A helical surface that mixes aliphatic side chains with polar and charged ones asks a binder to cover the former without stranding the latter. Such a surface, with an adjoining loop, formed the site on Arabidopsis thaliana LOB domain-containing protein 23 against which antibody Fv variants were ranked. All structures were model-generated, and binding effects were predicted from them rather than measured.

Target: MNPKRCAACKYLRRRCPKDCVFSPYFPPNDPQKFACVHRIYGAGNVSKMLQQLPDQTRAEAVESLCFEAKCRVDDPVYGCVGIIHLLKTQIQKTQNELAKTQAEIAVAQTKLSQTHISDFM

Starting Fv: VH: EVQLVQSGAEVKKPGESLKISCKGSGYTGTLGLDGWVRQMPGKGLEWMGDIIPVFSTTTYSEKFKVQVTISADKSISTAYLQWSSLKASDTAMYYCARERLDPDSLGGFWYAYWGQGTLVTVSS VL: DIVMTQTPLSLSVTPGQPASISCRSSQSLVLSNGNNALHWYLQKPGQSPQLLIYKASNRASGVPDRFSGSGSGTDFTLKISRVEAEDVGVYYCSQNLNLVITFGQGTKVEIK

Co-folded model of the target and the binder:
């Protein structure tokens, strides 16, 4: 039974080397993970980036690169900058709604105080 | 190049439902802020609301809040404007518009891209 | 809502002459970063609106340099240094300070 190649080496049509830099992060059951990263950065560039990082930081780097690559595939103009913009817009919309709700509560509280005073006077 | 293509003109009777569409091409990102603008015959522009499709977040002008529904299908880069019961006063041209991010003003937006418009006529 | 008031509402201009359109807002449009949330659109006859100026003074891509915007706070001006036949249409100012958009009434520019 032949050992399974990681998704990167399967995509590149080669055998996994003994100390394959991709193998821990690109399992064979998720081929699209590598396909996106390869399409945007290239396997050679990803390998160079990972080899320059401490081993314990490489998993996080791979997840970050995959997210960035997917954003670029989905949005060729803005990539992940588009998401950052939309998150900032969402935060501002939420802050505006909070301020509006707080103002409505203050008005309602004033009306209740005026009604209460009127009822006892 | 970004191009917004709206669905064709509609002739309807009061009380009928309607859903019009705006499909982006060239720039197909599902990561936009998509807005709707009404222009009544011979009148100016009125902002109706917008949507952030990634988050399914809608914002409505208070004037239109209960009169229309804004939605999107990000898988086909399409935004929608929908009425459950049309009125004669809904007769107007309806434009979709999409923002463009300017690197110099993160978090700001303006409508850089506009659809060709959809004329909706509601008459008995 | 922030009210946007344009003057004049109609303008008839001899070709080659300058034109000036005023836009006034009911409250300041200055953002915390110093930019103004004020934009200008042109709707040519029979066409969709198109962006001319964003953030009060920045020309959109492809807009001729005879168009310029100025102003800050509540008072803004769009100028056309030399009006051409293709500049005919209705000009709108617009604000998005609180992500709720309002437009001015529009200024119709005609060639006489």
């Amino acid at each position: 039974m032949n050992p399974k190649r990681c998704a990167a080496c399967k995509y590149l049509r080669r055998r996994c080397p003994k100390d394959c830099v991709f193998s821990p992060y690109f399992p064979p059951n998720d081929p699209q993970k590598f396909a996106c990263v390869h399409r945007i950065y290239g396997a050679g560039n990803v390998s160079k980036m990972l080899q320059q990082l401490p081993d314990q930081t490489r998993a996080e780097a791979v997840e970050s690169l995959c997210f960035e690559a997917k954003c670029r595939v989905d949005d060729p103009v803005y990539g992940c900058v588009g998401i950052i913009h939309l998150l900032k817009t969402q935060i501002q919309k939420t802050q505006n709604e909070l301020a509006k709700t707080q103002a409505e509560i203050a008005v309602a509280q004033t009306k209740l105080s005026q009604t209460h005073i009127s009822d006892f006077m | 190049e970004v191009q917004l293509v709206q669905s064709g003109a509609e002739v309807k009777k009061p009380g009928e439902s309607l859903k019009i569409s705006c499909k982006g091409s060239g720039y197909t990102g599902t990561l936009g802020l998509d807005g709707w603008v009404r222009q009544m015959p011979g009148k100016g522009l009125e902002w109706m609301g917008d949507i952030i499709p990634v988050f399914s977040t809608t914002t409505y002008s208070e004037k239109f809040k209960v009169q229309v529904t804004i939605s999107a299908d990000k898988s086909i880069s399409t935004a929608y404007l929908q009425w459950s019961s049309l009125k004669a006063s809904d007769t107007a041209m309806y434009y979709c518009a999409r923002e463009r991010l300017d690197p110099d003003s993160l978090g700001g937006f303006w409508y850089a891209y506009w659809g060709q418009g959809t004329l909706v006529t509601v008459s008995s | 809502d922030i009210v946007m008031t344009q003057t004049p509402l109609s303008l008839s201009v001899t070709p080659g002459q300058p034109a000036s359109i005023s836009c006034r807002s009911s409250q300041s449009l200055v953002l915390s970063n110093g930019n103004n949330a004020l934009h200008w659109y042109l709707q040519k006859p029979g066409q969709s609106p198109q962006l001319l100026i964003y953030k009060a003074s920045n020309r959109a891509s492809g807009v001729p340099d005879r168009f310029s915007g100025s102003g800050s706070g509540t008072d803004f001006t769009l100028k056309i240094s030399r009006v051409e036949a293709e500049d005919v249409g209705v000009y709108y100012c617009s604000q998005n300070l609180n992500l709720v958009i309002t437009f001015g009434q529009g200024t119709k520019v005609e060639i006489k």

Numbering is sequential along each chain. HC and LC mark the binder's heavy and light chains; unmarked residues are the target's.

## Variant 1

The substitutions were L to M at HC position 31, R to V at HC 100 and L to Q at LC 99. HC L31 had contacted D75, I83 and L86, HC R100 had grazed Y78, and LC L99 had rested on Q92 and K93. Predicted binding was essentially unchanged. The methionine lost L86, perhaps offsetting the glutamine's hydrogen bond to Q92.

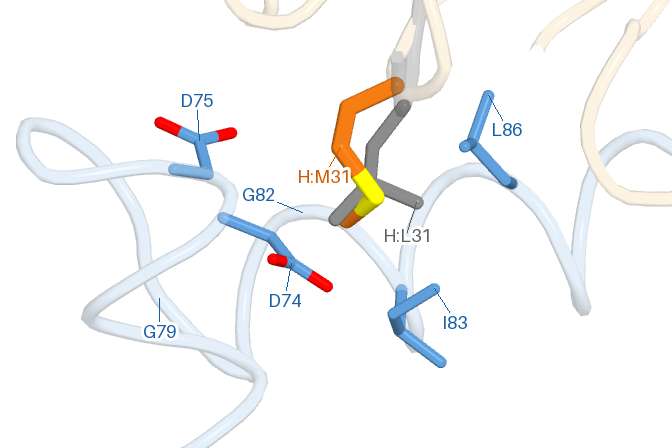
L to M at HC 31 near D75, I83 and L86, with the old side chain gray, the new orange and the target blue. Only one of the repeated predictions is pictured each time, with dashes for its possible hydrogen bonds; a bond that most other predictions lack is treated as absent in the text.

## Variant 2

Y to F at HC position 27, G to R at 29 and L to N at 31 altered residues touching V77, D74 (faintly) and the D75/I83/L86 patch, respectively. The modelled interface held level. Arginine packing on D75 and Y78 may have balanced thinner contacts at the other positions.

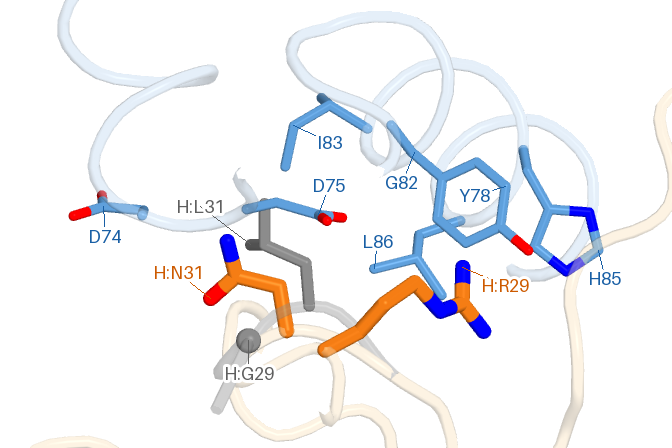
L to N at HC 31 and G to R at HC 29, near D75, Y78 and I83.

## Variant 3

L to I at HC position 33 replaced a residue that skimmed L86 and K93. The variant performed comparably in silico, although the isoleucine settled against L86 and T89.

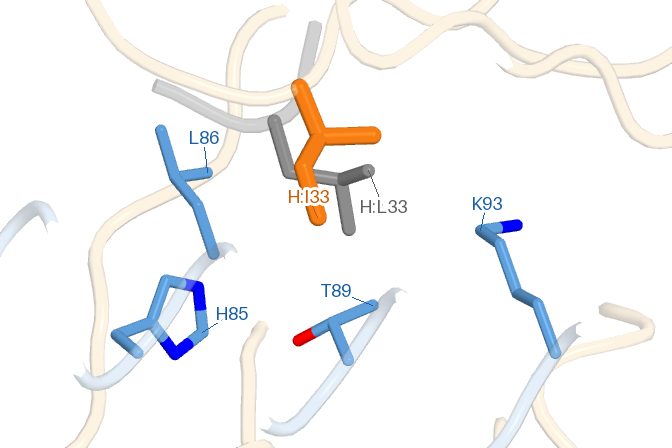
L to I at HC 33, near L86 and T89.

## Variant 4

This variant combined L to I at HC position 31, T to N at 57 and G to E at 107. The leucine had covered D75, I83 and L86, the threonine had hydrogen-bonded to Q90, and the glycine had brushed H85. Predicted binding hardly moved. The isoleucine lay against D74 and D75 and the Q90 bond disappeared, with HC F109 packing on T89 possibly compensating.

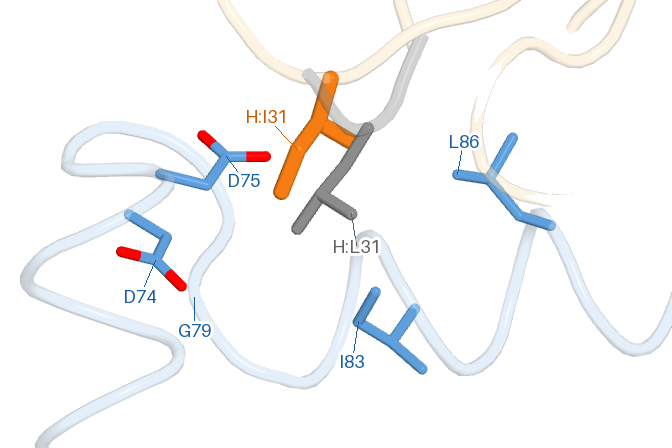
L to I at HC 31, near D74, D75 and I83.

## Variant 5

I to T at HC position 52 accompanied G to Y at 108. The isoleucine had spanned L86, T89 and K93; the glycine had scarcely reached H85. The modelled interface improved slightly, making this the running best. The threonine kept only L86, but the tyrosine met Q92 and the HC G107 backbone bonded to T89, gains that plausibly outweighed the loss.

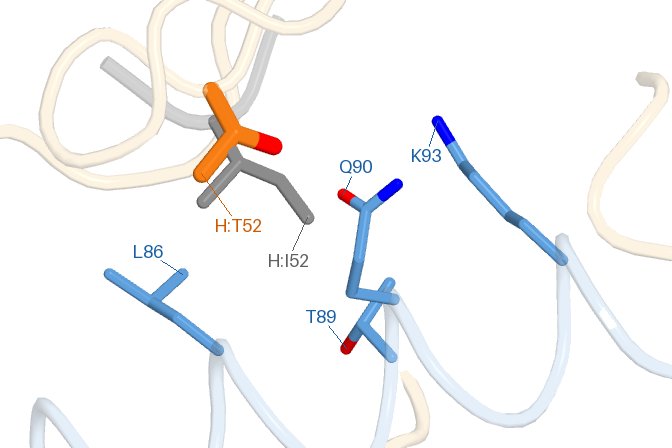
I to T at HC 52, near L86, T89 and K93.

## Variant 6

L to A at HC position 31, G to Y at 32 and V to L at 54 all bordered L86, which only the valine had contacted firmly. The result was a better predicted binder and became the running best. The alanine fitted against G82, the tyrosine stayed peripheral and the leucine retained L86. A closer fit may have helped, but no substitution was tested alone.

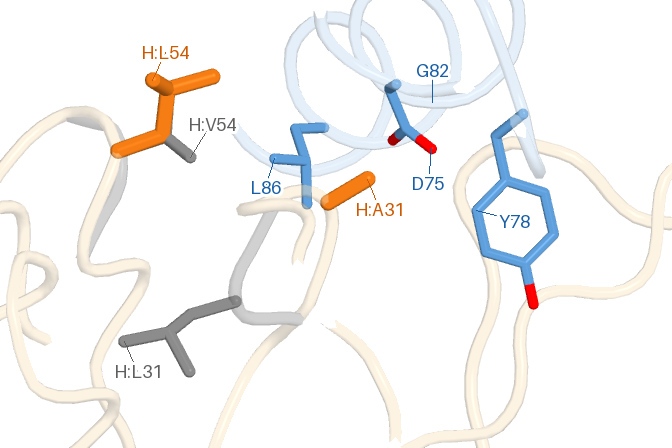
L to A at HC 31 and V to L at HC 54 near G82 and L86, with the old binder overlaid on the new pose.

## Variant 7

The substitutions were A to N at HC position 31, T to Y at 57 and G to N at 107. The alanine had touched G82, while the threonine had bonded to Q90 and the glycine backbone to H85 and T89. Binding was predicted to weaken sharply. Hydrogen bonds to D75, T94 and Q92 replaced the earlier ones, suggesting that a bond's placement mattered more than its mere presence.

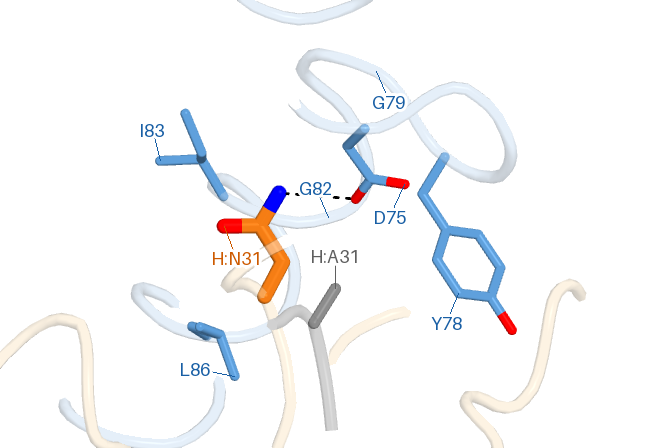
A to N at HC 31, near D75, G82 and I83.

## Variant 8

F to L at HC position 55 removed a ring lying on L86 and L87. The modelled interface was about as good. Leucine kept both contacts, so aromaticity appeared dispensable.

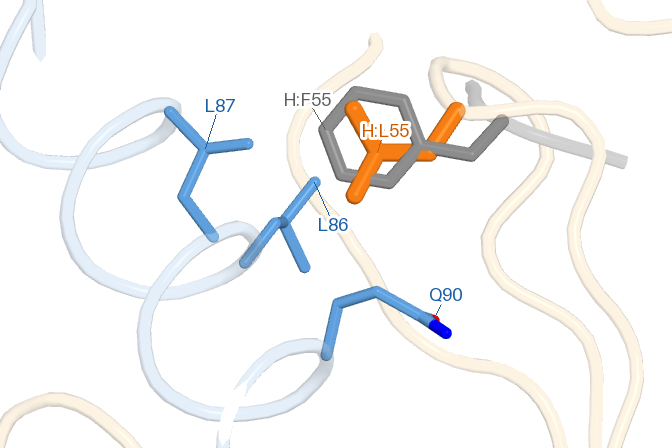
F to L at HC 55, near L86 and L87.

## Variant 9

V to K at LC position 100 changed a residue without a stable target partner. The effect was neutral in silico. The lysine approached the target's K100, but any repulsion was apparently mild or offset.

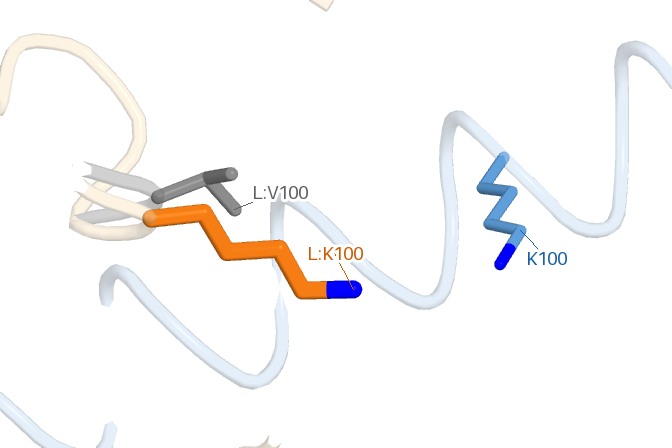
V to K at LC 100, near target K100.

## Variant 10

T to Q at HC position 59 was paired with L to Q at 101. The threonine had hydrogen-bonded to K93, and the leucine had lain against Y78 and H85. The pair was predicted to diminish binding. HC Q59 bonded to N96 instead, while HC Q101 kept the leucine's neighbours, perhaps burying an amide where hydrocarbon suited better.

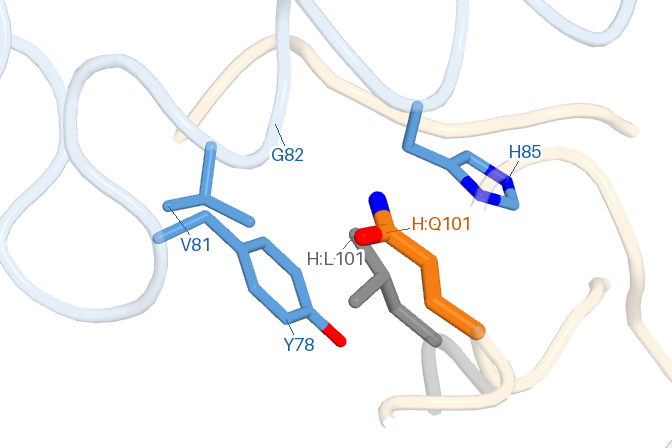
L to Q at HC 101, near Y78 and H85.

## Variant 11

This variant carried Y to N at HC position 27, G to S at HC 107 and L to Y at LC 97. The tyrosine had engaged D75, V77 and Y78; backbone bonds had linked the glycine to H85 and T89 and the leucine to Q92. It underperformed in silico. Of those contacts only the T89 bond survived, which probably explained the decline.

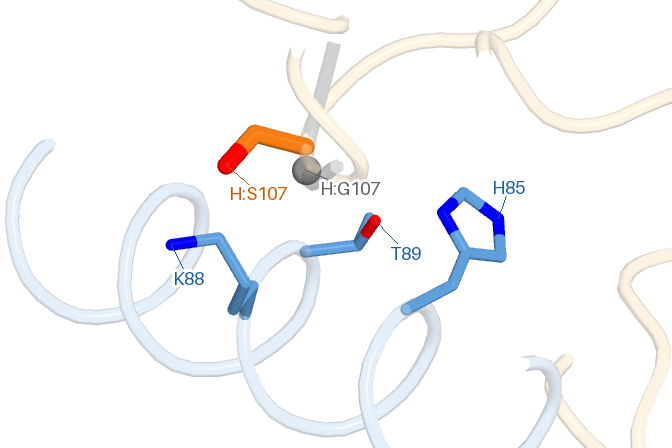
G to S at HC 107, near H85 and T89.

## Variant 12

T to N at HC position 57, S to Y at HC 105 and L to N at LC 99 replaced residues contacting Q90, H85 (marginally) and the T89/Q92/K93 patch, respectively. Predicted binding stayed similar. HC N57 preserved the Q90 bond and LC N99 bonded to Q92, possibly balancing lost backbone bonds to T89 and N96.

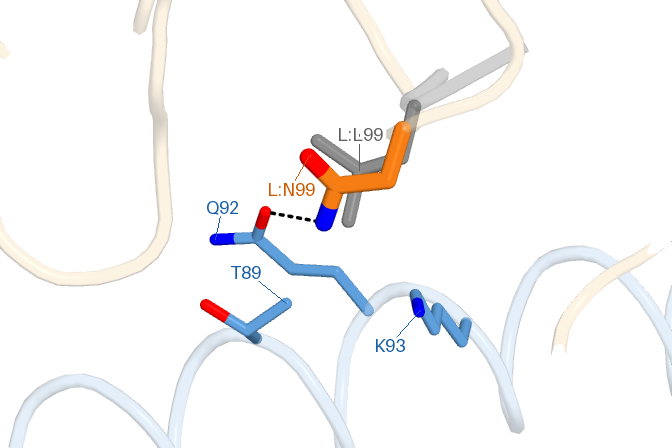
L to N at LC 99, near Q92 and K93.

## Variant 13

L to W at HC position 33 came with L to M at 54 and Y to N at 108. HC L54 had packed against L86; the others had made only glancing contacts around T89. The modelled interface deteriorated. Although the tryptophan bonded to T89 and the methionine added I83, HC Y27 lost D75 and V77, suggesting that added bulk displaced its loop.

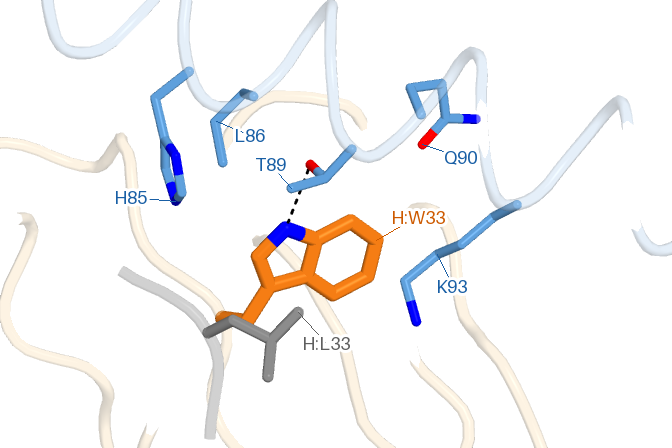
L to W at HC 33, near L86, T89 and K93.

## Variant 14

Y to L at HC position 108 was combined with L to F at LC 99. The tyrosine had loosely bordered H85, T89 and Q92; the leucine had covered T89, Q92 and K93. The variant roughly matched the running best in silico. Phenylalanine kept those partners, while HC L108 merely grazed H85.

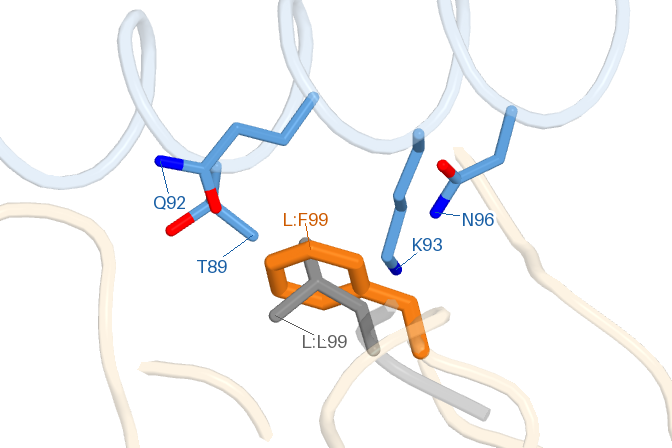
L to F at LC 99, near T89, Q92 and K93.

## Variant 15

L to F at LC position 99, facing T89, Q92 and K93, was next made alone. It was predicted to boost binding slightly and was carried forward. The ring rested on Q92 and K93, and HC Y108 hydrogen-bonded to Q92. Comparison with variant 14 suggested that the benefit depended on keeping that tyrosine.

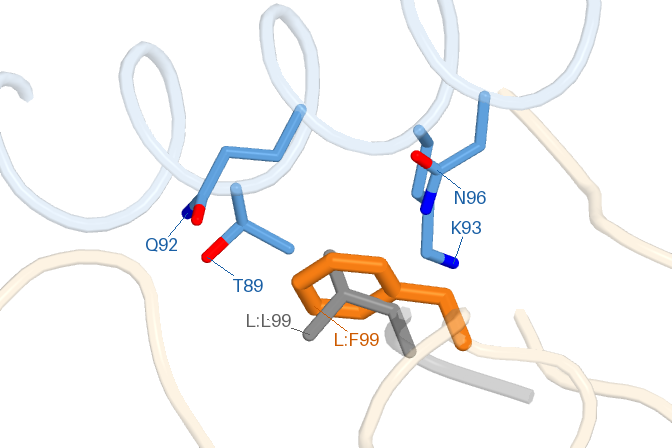
L to F at LC 99, near Q92, K93 and N96.

## Variant 16

F to V at HC position 55 and S to L at 105 replaced the ring on L86 and L87 and a serine barely reaching H85. This was a far poorer predicted binder. The leucine engaged H85 and K88, but the valine contacted only Q90, and HC Y27 lost D75 and V77. Given variant 8, valine was probably too short for the hydrophobic patch, though its effect was not isolated.

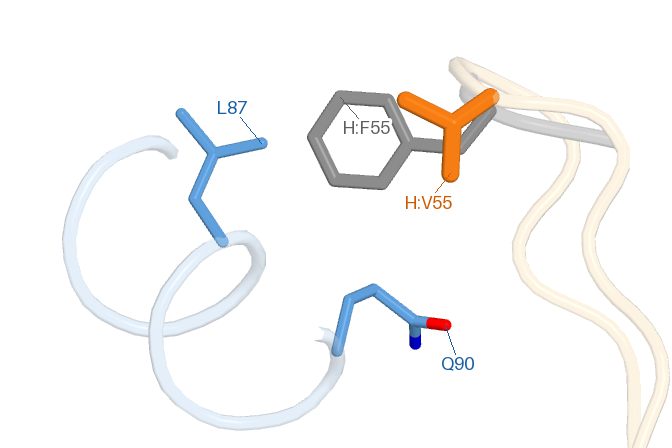
F to V at HC 55 near L87 and Q90, with the old binder overlaid on the new pose.

## Variant 17

The substitutions were T to S at HC position 57, G to F at 107 and Y to L at 108. Hydrogen bonds had joined the threonine to Q90, the glycine backbone to H85, T89 and Q92, and the tyrosine to Q92. The variant underperformed severely in silico. No reliable pose emerged, so crowding of the helix by phenylalanine remained conjecture.

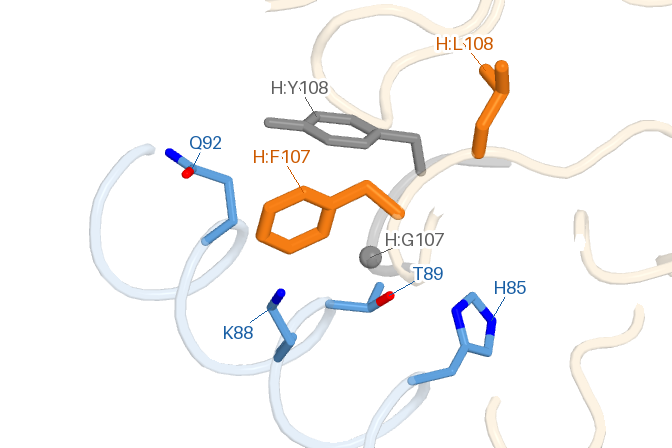
G to F at HC 107 and Y to L at HC 108, near H85, T89 and Q92.

## Variant 18

E to T at HC position 99, L to E at 106 and Y to P at 108 were made together. The glutamate had bonded to H85, the leucine had covered V81, H85 and K88, and the tyrosine had bonded to Q92. Binding was predicted to weaken. HC E106 formed a salt bridge with K88, apparently too little to repay the lost bonds and packing.

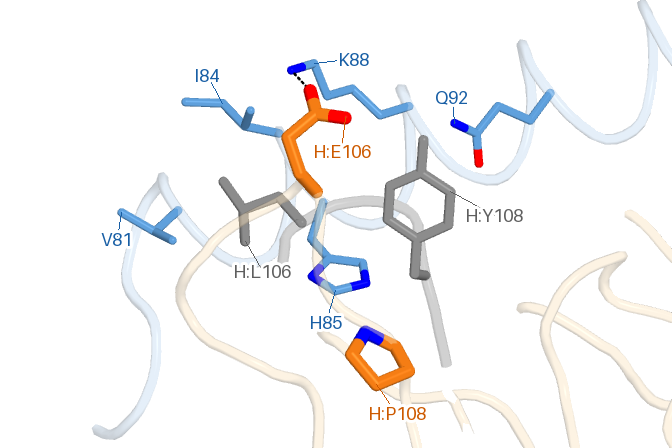
L to E at HC 106 and Y to P at HC 108, near H85, K88 and Q92.

## What the predictions favored

Variant 15 ranked highest, carrying HC A31, Y32, T52, L54 and Y108 with LC F99. It was a far better predicted binder than the start, with a moderately confident modelled interface.

Final Fv: VH: EVQLVQSGAEVKKPGESLKISCKGSGYTGTAYLDGWVRQMPGKGLEWMGDITPLFSTTTYSEKFKVQVTISADKSISTAYLQWSSLKASDTAMYYCARERLDPDSLGYFWYAYWGQGTLVTVSS VL: DIVMTQTPLSLSVTPGQPASISCRSSQSLVLSNGNNALHWYLQKPGQSPQLLIYKASNRASGVPDRFSGSGSGTDFTLKISRVEAEDVGVYYCSQNLNFVITFGQGTKVEIK

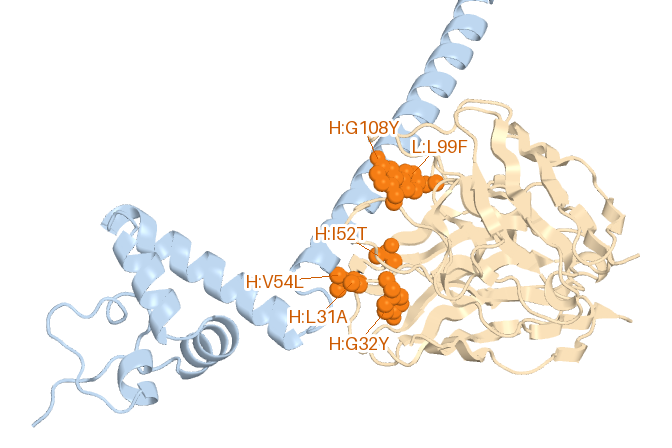
The final complex, with the target pale blue, the binder pale orange and substituted side chains as orange spheres.

The predictions favored hydrophobic cover toward one end of the helix: phenylalanine or leucine at HC 55 for L86 and L87, and leucines at HC 101 and 106 around Y78, V81 and H85. HC Y27 held the adjoining loop, while glycine at HC 107 appeared to let the backbone bond directly to the helix. Polar partners in the top design were HC E99 for H85, HC T57 for Q90, HC D50 and T59 for K93, and HC E62 for K100. Around Q92, the models preferred HC Y108 with LC F99.

Disfavored combinations shortened HC 55 to valine, made HC 101 or 106 polar, removed the HC 27 ring or put tryptophan at HC 33. Replacing HC G107 once its backbone was engaged likewise accompanied poorer predictions. These cautions all rested on variants with multiple substitutions, in which new polar contacts repeatedly failed to make up for established ones.